# Nanobody interface review: a phage glutaredoxin-related protein

Target, a glutaredoxin-related protein from unclassified Caudoviricetes: MFKIYGRNGCSSCVQAKALLESKGIPLEYLSIGKDYDLQKFMSFNPSHKTFPLITRVVEGVEKYVGGLTELKEILK

Starting nanobody, numbered sequentially: QVQLVESGGGSVQAGGSLRLSCAASGSISDLVLVAWFRQAPGKGREGVAVIEGTTRYADAVKGRFTISQDNAKNTLYLQMNSLKPEDTAMYYCAASLLVDEGGDRLEESIYDYWGQGTQVTVSS

The two are predicted to dock like this:
Amino acid sequence: MFKIYGRNGCSSCVQAKALLESKGIPLEYLSIGKDYDLQKFMSFNPSHKTFPLITRVVEGVEKYVGGLTELKEILK
Amino acid sequence: QVQLVESGGGSVQAGGSLRLSCAASGSISDLVLVAWFRQAPGKGREGVAVIEGTTRYADAVKGRFTISQDNAKNTLYLQMNSLKPEDTAMYYCAASLLVDEGGDRLEESIYDYWGQGTQVTVSS
Repeated sequence: MFKIYGRNGCSSCVQAKALLESKGIPLEYLSIGKDYDLQKFMSFNPSHKTFPLITRVVEGVEKYVGGLTELKEILK
Repeated sequence: QVQLVESGGGSVQAGGSLRLSCAASGSISDLVLVAWFRQAPGKGREGVAVIEGTTRYADAVKGRFTISQDNAKNTLYLQMNSLKPEDTAMYYCAASLLVDEGGDRLEESIYDYWGQGTQVTVSS
């Protein structure tokens, strides 16, 4: 299962969601200010400063993946 | 919170130069994107120059304007050379904590923080 940490109006966030949905992969979409805050966003990788930020949950463990570019790489 | 305060605006003859400053304060260590925008009378606010690792400029100012920053002073600068009457506008400093992957960095809607503006008037 993937988690997408995004914001309202983020085109690349919508693309990440659509990519996972097109492959039938379970996902959770989270919006900054509604579902999480900046501190949570920065906690995964302080160098990751772009929306979306994507993680993968495997056996209850959430692991950092990257942004849309990194997601495309792991799903090809 | 981030506060931005512009200064250095004024009146100048065409062909002249001005240097705008933008002092940043507050929680500024997390800022990713800092930029200058301008709004001429009767027009929308348009991007002029931005820093995110590298510099980018609107076509209308390339070769004449230079954006830079001094991290020790938390200050963003816009050096404006060879000024033209069409450069007359209110100039705004803007900043963002996060950006959209692949987004247009000169797009006004991605900036979270804005200064009050400083007027630049270029007379012929």

All structures and binding changes here are a model's predictions, not measurements.

## The CDR3 core and neighbouring CDR1

Design 1, D30L+L97R+V99I+E101R, is likely a poorer binder than its parent, the starting nanobody. In the parent, V99 pairs its backbone with target K49 and F51, while E101 hydrogen bonds to target S12, F51, L68 and T69. Reversing the charge at 101 could disrupt that network, but the variant has no reliable pose and no mutation can be singled out.

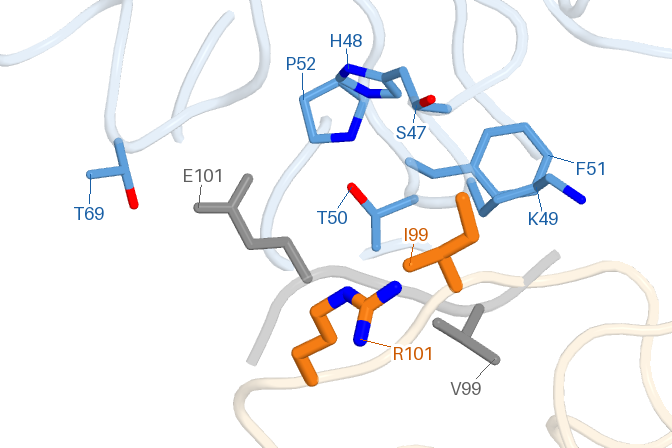
E101R and V99I overlaid on the parent's pose near target K49, F51 and T69, with old side chains gray, new ones orange and target residues blue. The close-ups each come from a single predicted structure, whose polar contacts are dashed; the text counts only contacts that most of the models share.

Predicted affinity after L98E+V99E stands far below the parent's. Binder L98 normally rests against target L38, F41, K49 and F51, a largely hydrophobic patch. Burying acidic groups at or beside it is probably costly, though the model cannot place this variant with confidence.

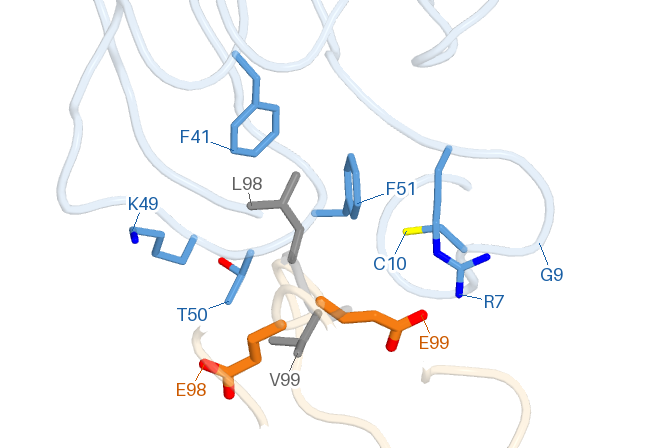
L98E+V99E overlaid on the parent's pose near target F41, K49 and F51.

Modelled binding with V32A+L97Y improves, and this design becomes the parent. Alanine at binder position 32 keeps valine's contact with target K49. At 97, leucine only grazes target L38, whereas tyrosine packs against it, plausibly because the ring covers more of that nonpolar side chain.

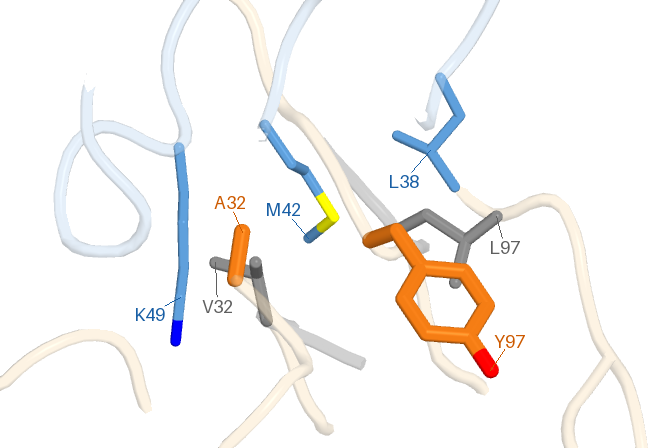
L97Y and V32A with target L38, M42 and K49.

S29N+L98R yields a binder expected to grip the target about as firmly as the parent, which is retained. Binder N29 preserves serine's backbone hydrogen bond to target K49, and R98 lies against the same residues as leucine. Arginine's long aliphatic stem may stand in for leucine while its charge stays exposed.

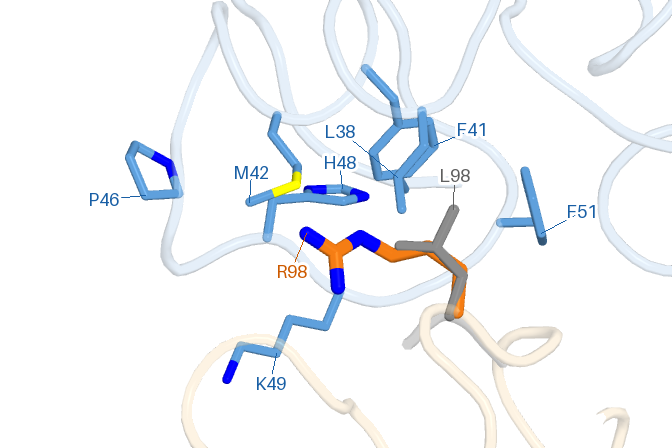
L98R with target L38, F41, K49 and F51.

## CDR2 and the interface rim

T55P likely makes a better binder than the parent and is carried forward. Neither threonine nor proline at this CDR2 position makes lasting contact with the target. Proline may stiffen the loop, but the contacts do not explain the gain.

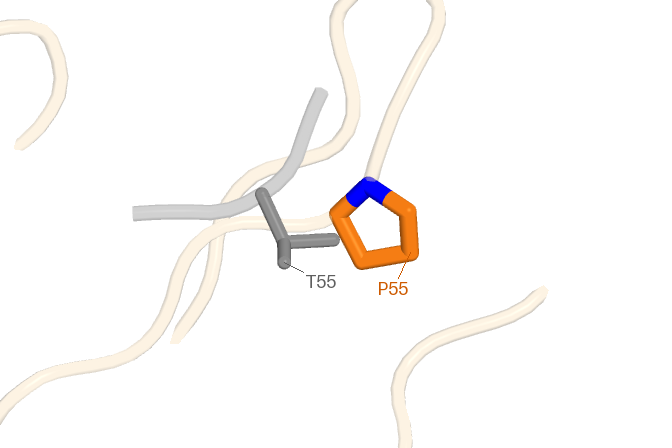
T55P, with no target residue near enough to draw.

Computed affinity after L31F stands level with the parent's, so the mutation is set aside. Both side chains merely brush target K49, and the larger ring finds no additional packing.

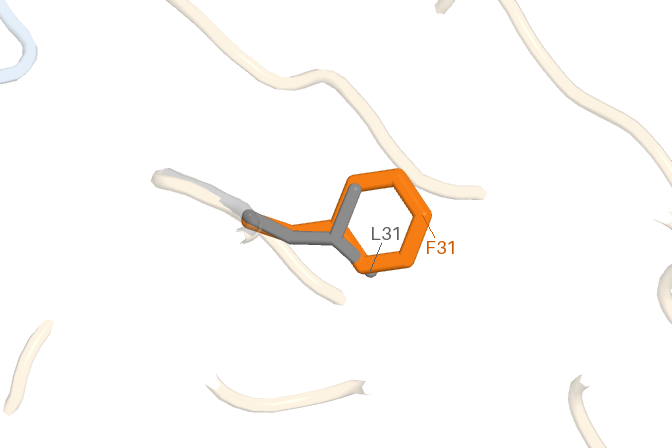
L31F, with no target residue near enough to draw.

## The CDR3 flank near target R7

Predicted binding with L31F+I110Q improves, making this the new parent. Binder F31 still only skims target K49, but Q110 hydrogen bonds to target R7, which isoleucine's side chain cannot do. Binder D112 also gains a salt bridge to R7, and the backbone hydrogen bond to K49 passes from binder S29 to D30. Since L31F alone is neutral, I110Q probably drives the gain, alone or together with F31.

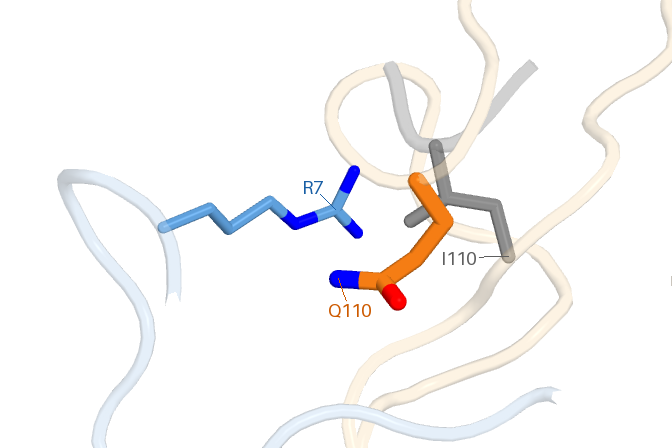
I110Q with target R7.

L106F+D112S gives a binder modelled to hold the target about as firmly as the parent, and it is not adopted. Binder position 106 stays clear of the target. S112 gives up the salt bridge to target R7, and Q110's hydrogen bond disappears too. These outer contacts therefore look dispensable, which cautions against crediting them for the previous gain.

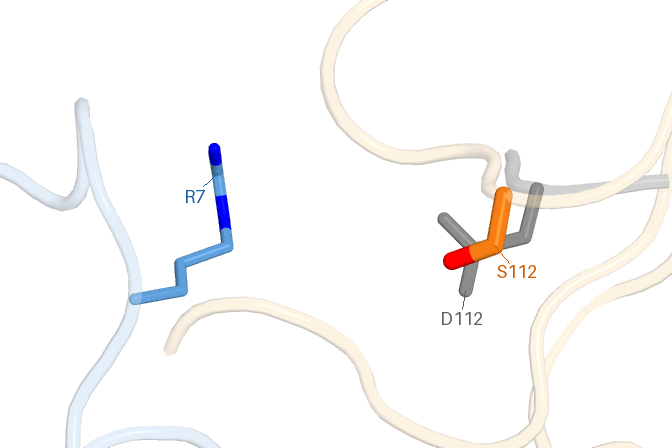
D112S with target R7.

## The L38 patch and the R7–C10 site

F31Y+A32Y+Y97W+D112E is likely a poorer binder than the parent. Binder W97 reaches target M42 as well as L38, and Y32 still lies against target K49. However, Y31 loses its faint contact, E112 fails to keep the salt bridge to target R7, and the hydrogen bonds from binder D30 and Q110 vanish. The added bulk may shift the loops, but the cost cannot be assigned to one mutation.

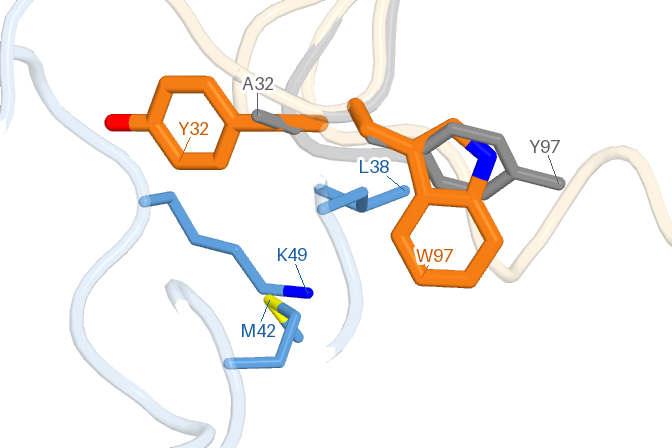
Y97W and A32Y with target L38, M42 and K49.

Expected affinity after D100Y falls far below the parent's, and no dependable pose remains. Binder D100 forms a salt bridge with target R7 and nestles against C10. Tyrosine removes the charge and adds a large ring, so both lost pairing and crowding may contribute.

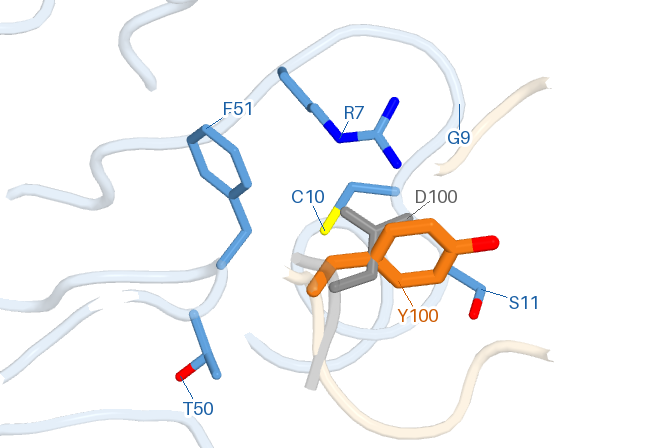
D100Y with target R7, G9, C10 and F51.

Modelled binding with Y97L worsens. Restoring the binder's original leucine trades firm packing on target L38 for glancing contacts with L38 and K49. This isolated reversal supports tyrosine as a contributor to the earlier V32A+L97Y gain.

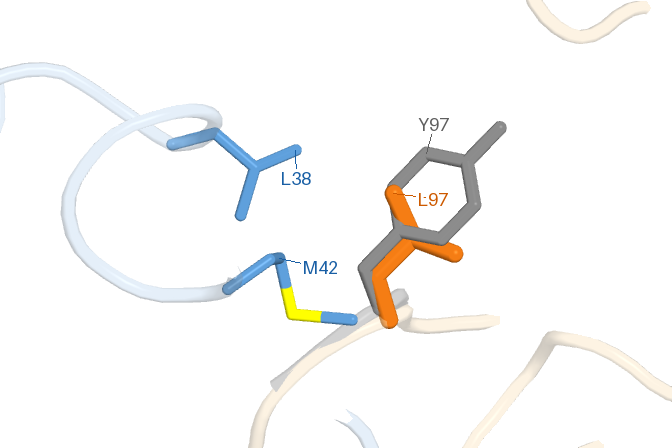
Y97L with target L38 and M42.

## The S12 and T69 side and the central loop

L33V+G53D+G102N+E107S yields a binder predicted to grip the target more firmly than the parent, which it replaces. Binder N102 adds a light touch on target S12, while positions 33, 53 and 107 have no persistent target contact before or after. Q110's hydrogen bond to target R7 is lost. The contacts leave the gain unexplained, and no single mutation earns the credit.

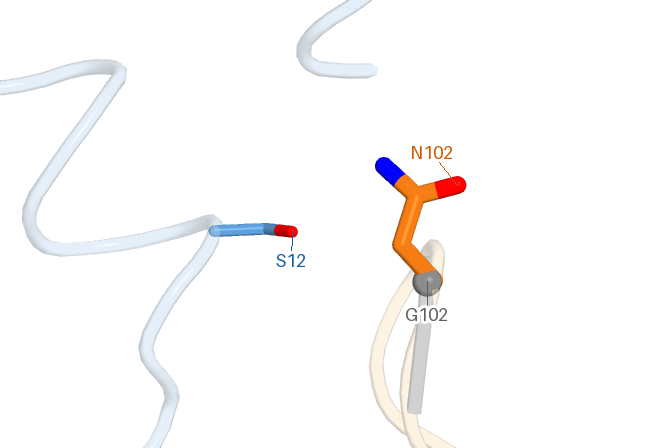
G102N with target S12.

Y97R+E101L is likely a much poorer binder than the parent. Binder R97 still packs against target L38. L101 keeps the backbone pairing with target F51 and rests on T50 and L68, but loses glutamate's hydrogen bonds to S12, L68 and T69. Binder N102 picks up hydrogen bonds to S12, apparently without making up the loss.

Target L68 and T69 sit at the start of a helix, where free backbone NH groups typically welcome a carboxylate. That may explain why glutamate suits this site despite nearby target E70, although losing the ring at 97 could also contribute.

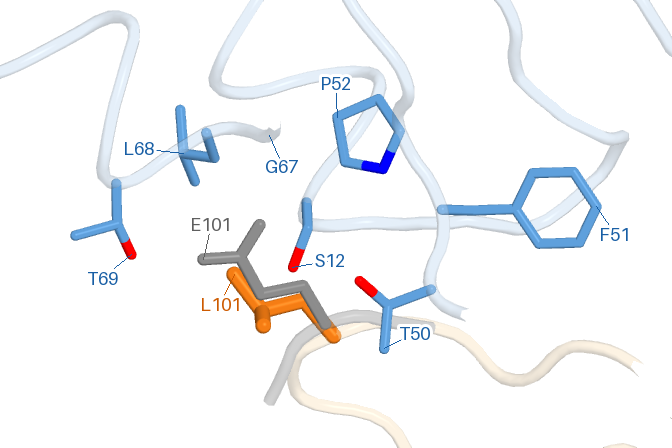
E101L with target S12, T50, F51, L68 and T69.

Computed affinity after D30Y+L98R+V99A+D100N stands far below the parent's, with no trustworthy pose. The mutations affect binder residues that bond to target K49 and F51, cover the hydrophobic patch and pair with R7. L98R is tolerated alongside S29N in an earlier parent, so losing the charge at 100 is a likelier cause, though unproven.

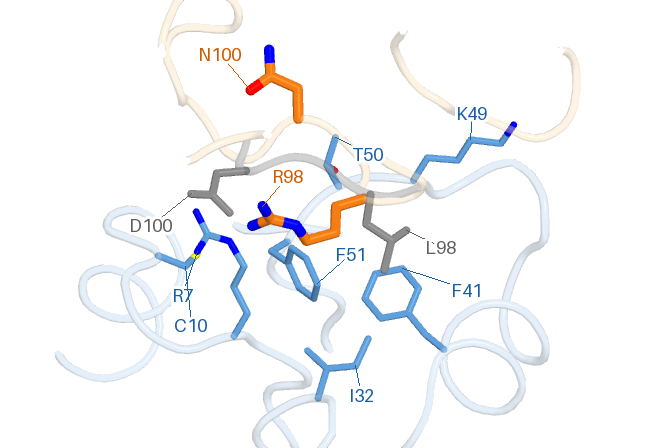
L98R and D100N overlaid on the parent's pose near target R7, C10, F41 and F51.

Predicted binding with Y97L, tested on the current parent, worsens again. Leucine only grazes target L38 and K49, so the preference for tyrosine persists through the intervening mutations.

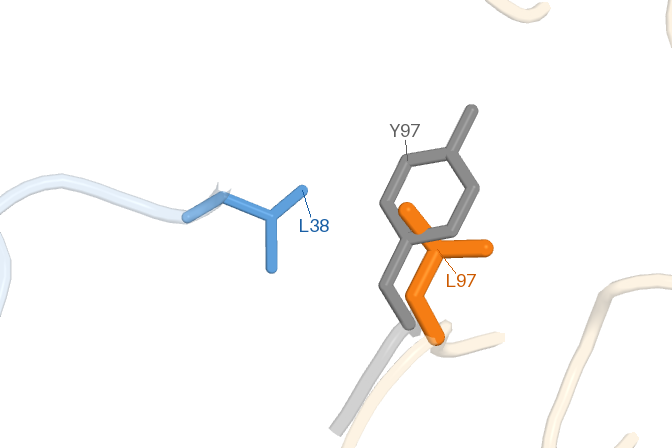
Y97L with target L38.

Y97V+D100Q gives a binder expected to hold the target less firmly than the parent. Binder V97 keeps contact with target L38. Q100 stays against target C10 and hydrogen bonds to the G9 backbone, but the salt bridge to R7 is gone. The smaller side chain at 97, the neutral one at 100, or both could account for the drop.

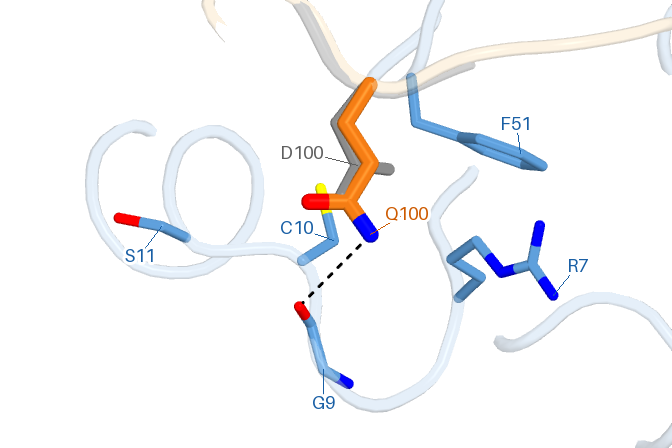
D100Q with target R7, G9 and C10.

V99N+N102H is likely a far poorer binder than the parent. Binder N99 retains the backbone hydrogen bonds to target K49 and F51, and H102 only brushes target S12 and T69. The contacts do not account for so large a loss. Valine's preference for an extended backbone may matter, but neither mutation is tested alone.

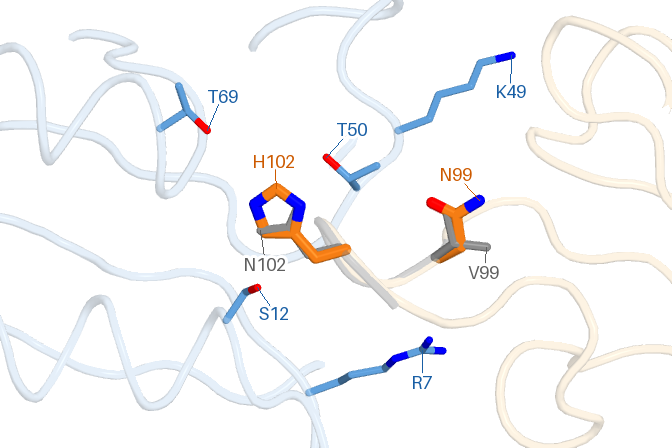
V99N+N102H with target S12, K49, T50 and T69.

## The complete interface

The best design is design 12, which carries L31F+V32A+L33V+G53D+T55P+L97Y+G102N+E107S+I110Q. It has a confidently modelled interface and is predicted to bind far better than the start.

Its sequence: QVQLVESGGGSVQAGGSLRLSCAASGSISDFAVVAWFRQAPGKGREGVAVIEDTPRYADAVKGRFTISQDNAKNTLYLQMNSLKPEDTAMYYCAASYLVDENGDRLSESQYDYWGQGTQVTVSS

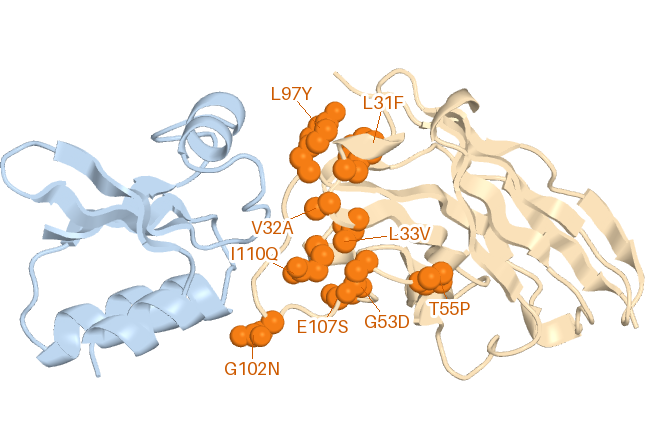
The final complex, with the target pale blue, the binder pale orange and side chains that differ from the start as orange spheres.

The predictions favor an interface carried by binder residues 97–101. Position 97 does best with tyrosine against target L38. Position 98 suits a side chain with enough nonpolar length to cover target L38, F41, K49 and F51: leucine, or apparently arginine. Position 99 pairs its backbone with target K49 and F51, and valine is the safest choice there.

They also favor aspartate at 100, facing target R7 and C10, and glutamate at 101, bonding to target L68 and T69. In CDR1, D30's backbone and a small side chain at 32 suffice to engage target K49. Proline at 55 helps without touching the target, while the contacts from 110 and 112 to target R7 appear optional.

The changes to avoid, on these predictions, are leucine at 97, a bulky ring at 100 and paired acids at 98 and 99. Every design that replaces V99, D100 or E101 fares worse, though only D100 is tested in isolation.